# A nanobody against a Pseudomonadota head-tail adaptor protein

The nanobody covered a patch of strands and loops on the head-tail adaptor protein, where a largely nonpolar, glycine-rich stretch lay beside charged and polar side chains. Every structure and effect described here was computed, and no binding was measured.

Target: MDYPEAGELDKRVRFRRVEHLPVAGGGLEASFPSEFDRWAKIVPVGTASYLAGMQTDRKITHRILVRYLEGVENDFEIVHRATVYRVERSAPLKGGRDFTVFEVEQLTNGS

Starting binder: EVQLQASGGGFVQPGGSLRLSCAASGATTSRWIAGWFRQAPGKEREFVSAISPGIRIRHYYADSVKGRFTISRDNSKNTVYLQMNSLRAEDTATYYCAWYKVIYSTRTEQYWGQGTQVTVSS

Co-folded model of the target and the binder:
Amino acid sequence: MDYPEAGELDKRVRFRRVEHLPVAGGGLEASFPSEFDRWAKIVPVGTASYLAGMQTDRKITHRILVRYLEGVENDFEIVHRATVYRVERSAPLKGGRDFTVFEVEQLTNGS
Amino acid sequence: EVQLQASGGGFVQPGGSLRLSCAASGATTSRWIAGWFRQAPGKEREFVSAISPGIRIRHYYADSVKGRFTISRDNSKNTVYLQMNSLRAEDTATYYCAWYKVIYSTRTEQYWGQGTQVTVSS
Repeated sequence: MDYPEAGELDKRVRFRRVEHLPVAGGGLEASFPSEFDRWAKIVPVGTASYLAGMQTDRKITHRILVRYLEGVENDFEIVHRATVYRVERSAPLKGGRDFTVFEVEQLTNGS
Repeated sequence: EVQLQASGGGFVQPGGSLRLSCAASGATTSRWIAGWFRQAPGKEREFVSAISPGIRIRHYYADSVKGRFTISRDNSKNTVYLQMNSLRAEDTATYYCAWYKVIYSTRTEQYWGQGTQVTVSS
């Protein structure tokens, strides 16, 4: 994945760490103890990467690129408009400290 | 189809121990939440314990069982466990396991076991 041009981070996304707390009656209540917004580039993965992920039961659908960011693990969601993505992995772009790439699974059908 | 098999209940004297198990078949549950609830006759079902998935595993306990019960999981077996020590008469109940598939933060699917009886009596 190449370094983005300055204007390519053009989507406002919300990162949120998800916790589910048990409630009486047997249900779960979602809470978001950490939430923040970033500018991002959202790129669908190629067919080969998608199919390889399905074989491992890790359905990576997109890569989301932001300015360098630490502490986002697989208990985070990334939200863009009505679309929710679950973080599966993260790594710095080309091993540097300029950008972070998240490999994510789209959990909603989008709209 | 997801099916839950709970086991490990029984009769025990006060101060004794039991270990409950709940195995899920038909799904890989490593990213699911699992928990235990109990219901005594004439009472509402109450939360006992839950365990989250992932890197930041969290263990949740009702105040009435903290320090006596320990929840754990084995993802290779899709199984959650409840170790119950220092059992008391008030722990007598039917114990139900639940597995929660998280679709996304505000949408979950619940799967419930049939229950296993725990009776603590002298």

Numbering runs sequentially along each chain, without an antibody scheme. All changes were to the binder, and each candidate was compared with the baseline, the best design up to then.

## CDR3 and CDR2 around the target's strands and loops

The first candidate combined I103L and T106Q in CDR3. I103 grazed target L107, while T106 had no stable partner. Predicted binding was unchanged. Leucine still grazed L107 and glutamine only brushed target F32, so both probably stayed too peripheral to matter.

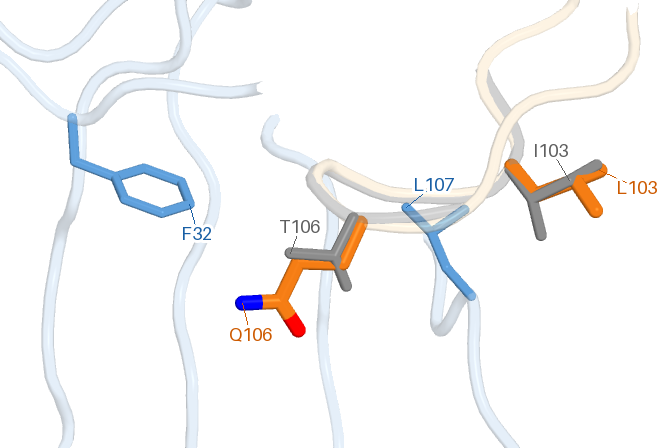
I103L and T106Q near target F32 and L107, with old side chains in gray, new ones in orange and target residues in blue. Each close-up shows one of several predicted models, with close polar atoms joined by dashes; the description keeps to bonds found in a majority of the models.

I55M replaced a CDR2 isoleucine that rested against target E73. Predicted affinity held steady. Methionine merely brushed target N74, suggesting that the original nonpolar contact with an acidic residue was worth little.

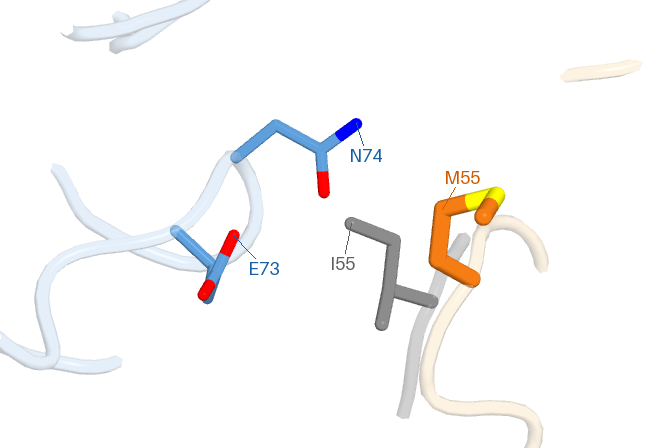
I55M near target E73 and N74.

Y100F and V102I came together in CDR3. Y100 lay against target G26, G27 and L28 and hydrogen-bonded to the G26 backbone, while V102 touched target H20. The pair left predicted binding about the same. Phenylalanine kept only L28, and isoleucine kept H20 while adding a backbone hydrogen bond to target R86. The tyrosine hydroxyl appeared dispensable, unless that gain masked its loss.

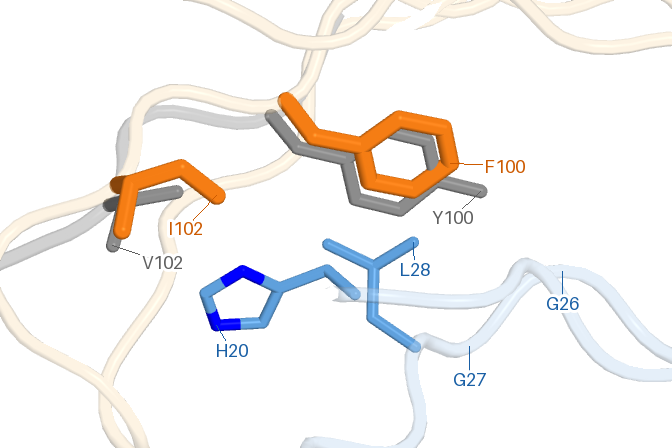
Y100F and V102I with target H20, G26, G27 and L28.

Y100L removed the ring lying on the target's glycines, and S105L accompanied it. S105 had hydrogen-bonded to target R16, H20 and E77 and touched V18 and F32. Predicted affinity fell. The complex could not be modelled reliably, so either the lost ring or a leucine among polar partners may have been responsible.

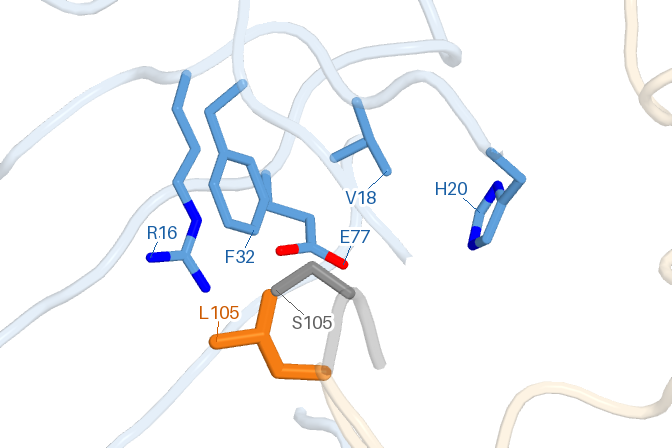
S105L with target R16, V18, H20, F32 and E77.

Another candidate paired Y100M, again at the target's G26–L28 stretch, with T28D at a CDR1 position lacking a steady contact. Predicted binding was weaker, and the binder's placement was again uncertain. Together, the variants hinted that position 100 favored a flat aromatic ring over the glycines, although none tested it alone.

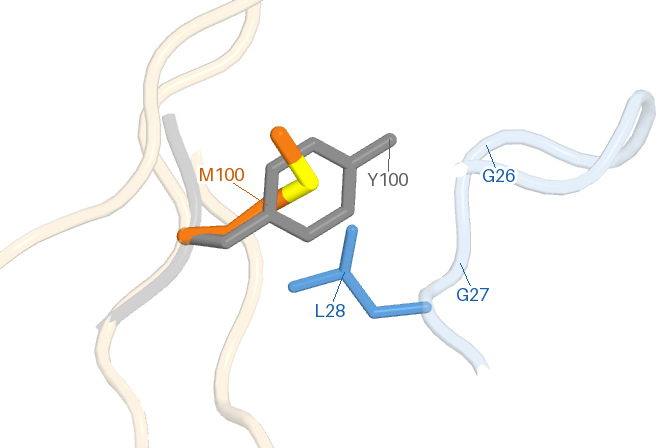
Y100M beside target G26, G27 and L28.

I55R put a positive charge where isoleucine had touched target E73. It was expected to make little difference. Arginine formed no salt bridge and only skimmed target N74, so a nearby acid was apparently not enough to secure a pairing.

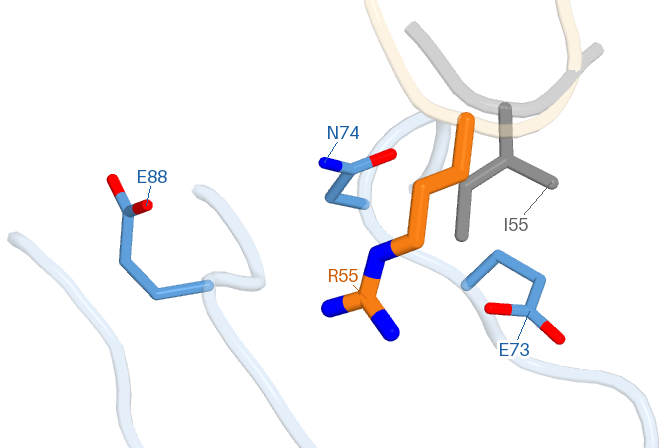
I55R near target E73, N74 and E88.

I103L returned alongside Y104W. I103 had skimmed target L107, and Y104 had leaned on target L107 and T108. Predicted affinity stayed level. Leucine behaved like isoleucine, and tryptophan added target V84, but framework R45 lost its hydrogen bond to the target G25 backbone. The gain and loss may have offset each other.

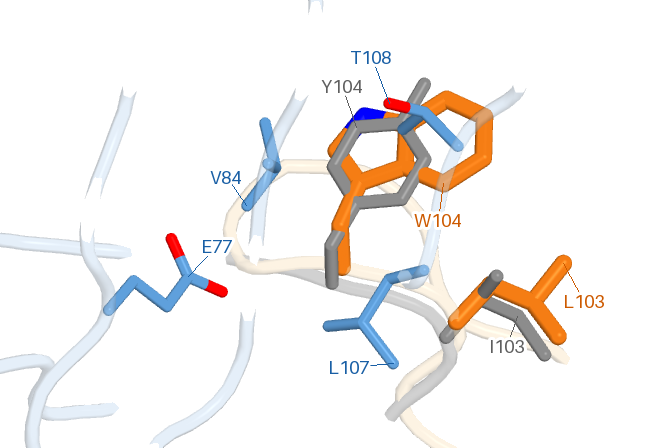
Y104W and I103L with target E77, V84, L107 and T108.

## Around target H20 and N74

T28I and I33V altered CDR1, where T28 had no regular partner and I33 lay against target H20. Predicted binding was essentially unaffected. I28 found no partner either, V33 touched target L28 instead, and binder I55 gained a backbone hydrogen bond to target N74. Valine seemed to trade one contact for a comparable one. The starting design remained the baseline.

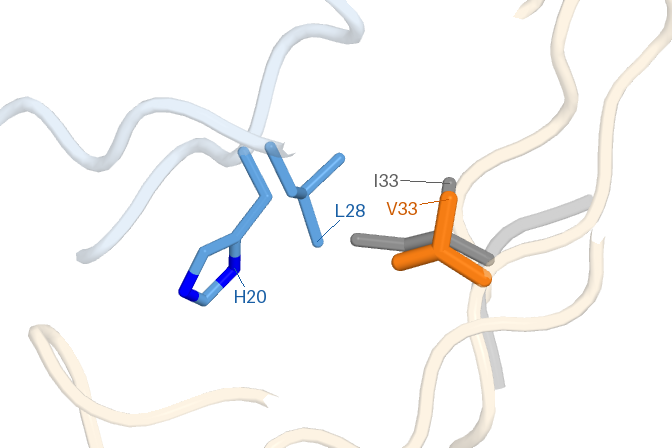
I33V with target H20 and L28.

I55T and S105D replaced the isoleucine on target E73 and the serine bonded to target R16, H20 and E77. Predicted affinity rose, and both changes entered the baseline. T55 hydrogen-bonded to target E73 and N74, while binder R56 gained a salt bridge to E73. D105 formed a salt bridge with R16, despite sitting near the like-charged E77. A short polar residue plausibly suited the E73–N74 loop better than isoleucine, methionine or arginine had, but the two changes' contributions could not be separated.

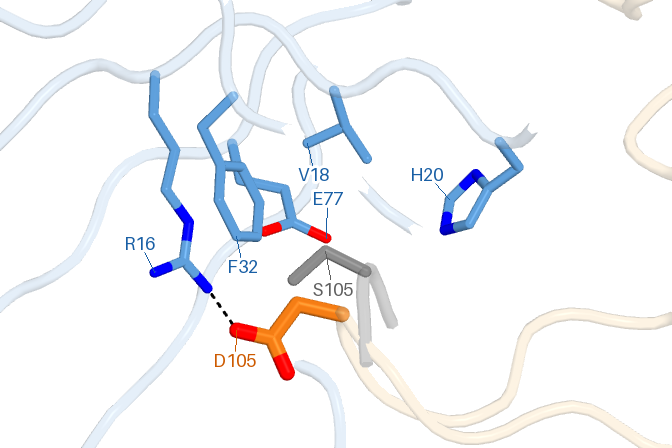
S105D with target R16, V18, H20, F32 and E77.

I33Y and T108F enlarged two binder residues that now touched target L28, with I33 also on target H20. This combination was expected to hurt. Y33 hydrogen-bonded to H20 and F108 reached target G27, while binder Y104 shifted from target N109 to L107. Crowding around L28 was possible, but the contacts did not explain the decline.

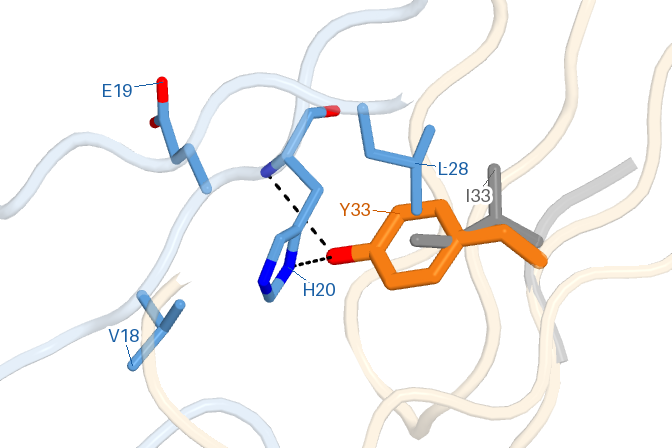
I33Y with target V18, E19, H20 and L28.

## CDR3 near target F32 and L107

T106Y replaced a threonine that only grazed target A30. Predicted binding did not shift appreciably, and the change was not kept. Tyrosine hydrogen-bonded to target R16 and E77 and lay against F32, while binder R31 lost its packing against target N74. The new bonds may have merely replaced bonds to water.

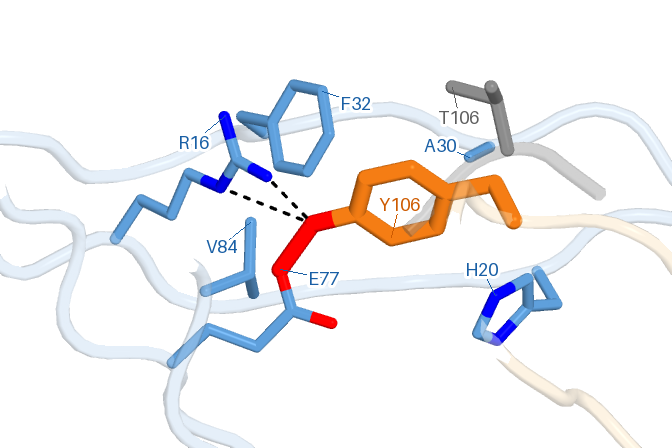
T106Y with target R16, H20, A30, F32, E77 and V84.

Y104L removed a tyrosine that by then rested on target T108 and N109 and hydrogen-bonded to N109. Predicted binding was stronger, and leucine joined the baseline. It gave up those bonds and settled against target L107. Since tryptophan had brought no gain earlier, a smaller side chain may simply have fitted this edge more easily.

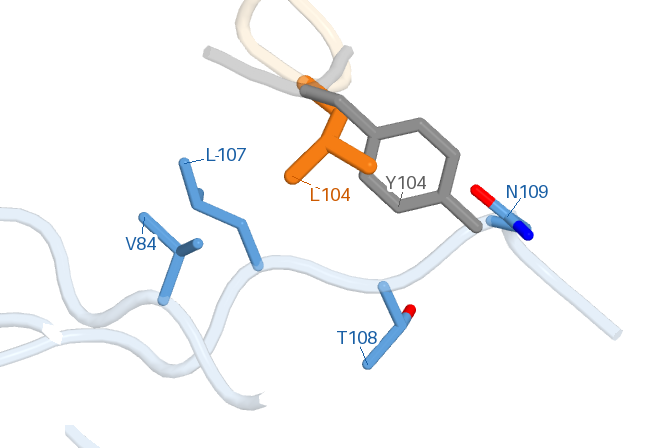
Y104L with target V84, L107, T108 and N109.

## CDR1 and CDR2 at the charged surface

S30R lengthened a CDR1 residue that had only brushed target R58. Predicted binding was improved, and the change was carried forward. Arginine formed a salt bridge with target E88 and a hydrogen bond to the target D57 backbone, and binder T28 came to rest on D57. These gains apparently outweighed the like charge of target R58, against which R30 lay.

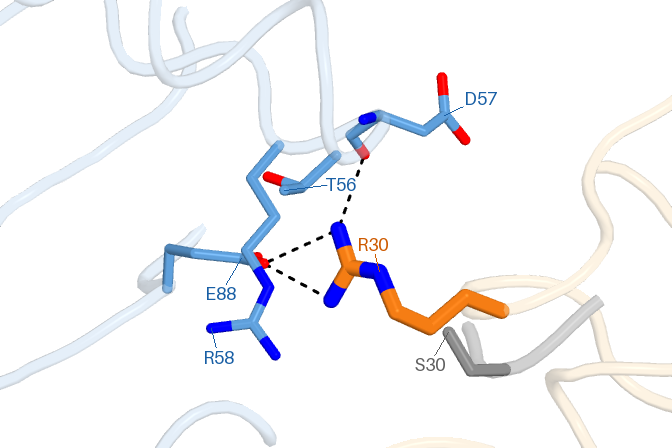
S30R with target T56, D57, R58 and E88.

G54H and L104T changed a CDR2 glycine that skimmed target N74 and the leucine on target L107. Predicted affinity rose, making this candidate the baseline. H54 lay against target N74 and D75, while T104 only brushed target L107 and N109. Binder R31 gained a hydrogen bond to the target V87 backbone and D105 reached target V84, though T55 lost its bond to E73. Histidine may have filled empty space, but neither change was tested alone.

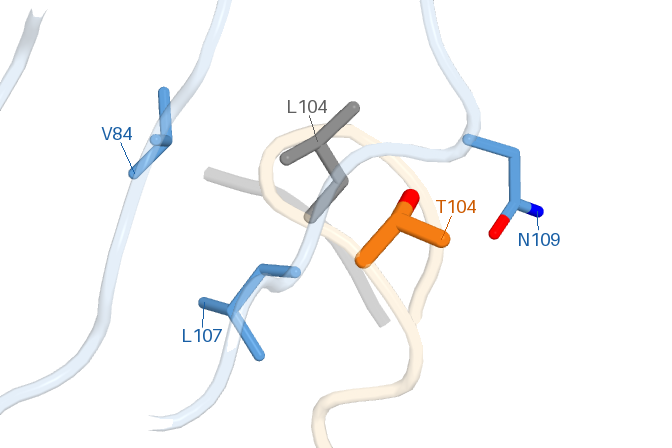
L104T with target V84, L107 and N109.

R58W replaced the binder arginine that formed salt bridges with target E19 and D75, close to target R17. Predicted binding was reduced. Tryptophan still touched E19 but could not pair with either acid, a loss that probably exceeded any relief from repulsion by R17.

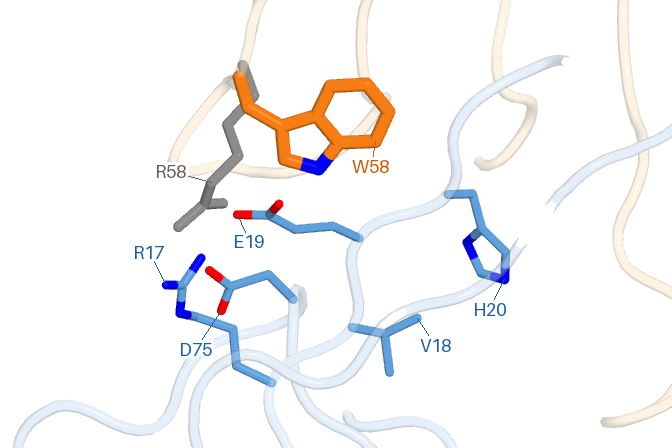
R58W with target R17, V18, E19, H20 and D75.

R56F removed the binder arginine that paired with target E73 and D75 and hydrogen-bonded to the target G71 backbone. Predicted affinity fell. Phenylalanine retained only contact with E73, again suggesting that this acidic patch needed charge more than bulk.

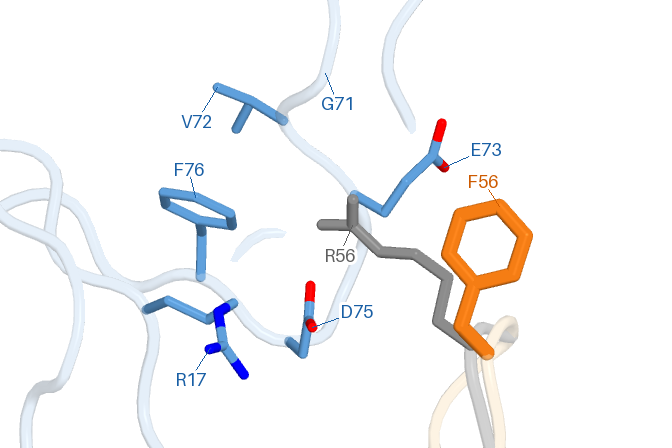
R56F with target R17, G71, V72, E73, D75 and F76.

## The whole interface

The best design carried S30R, G54H, I55T, L104T in place of the original tyrosine (net Y104T), and S105D. Its predicted binding was far stronger than the starting design's, and its interface was modelled with confidence.

Final binder: EVQLQASGGGFVQPGGSLRLSCAASGATTRRWIAGWFRQAPGKEREFVSAISPHTRIRHYYADSVKGRFTISRDNSKNTVYLQMNSLRAEDTATYYCAWYKVITDTRTEQYWGQGTQVTVSS

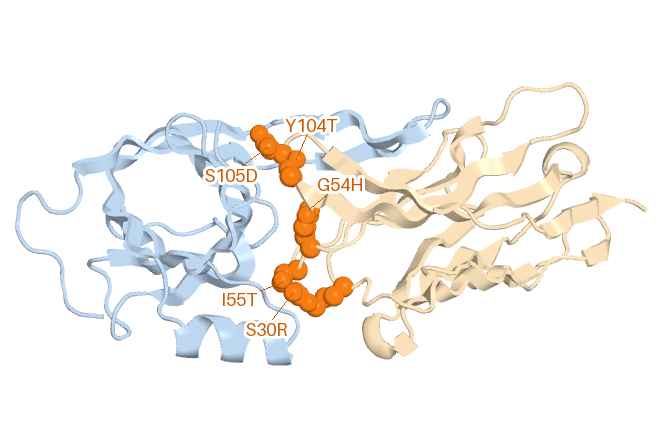
The final complex, with the target in pale blue, the binder in pale orange and side chains differing from the start as orange spheres.

The predictions favored positive charge facing the target's acids: binder R56 and R58 at E73, D75 and E19, and binder R30 and R31 at E88. Beside target N74, they favored histidine at binder position 54 and a short hydrogen-bonding residue at 55, each adopted together with another change.

The target's L21–L28 stretch was covered by nonpolar and aromatic binder side chains, including I33, F37, F47, Y60 and Y100. In CDR3, the predictions leaned toward a ring at 100 and a smaller residue at 104. D105 ended against target V84 and T108 without its R16 salt bridge, leaving the need for its charge uncertain.

The predictions argued against aromatic replacements at binder 56 or 58, enlarging 33 and 108 together and, less certainly, aliphatic residues at 100. Added contacts alone did not ensure stronger predicted binding.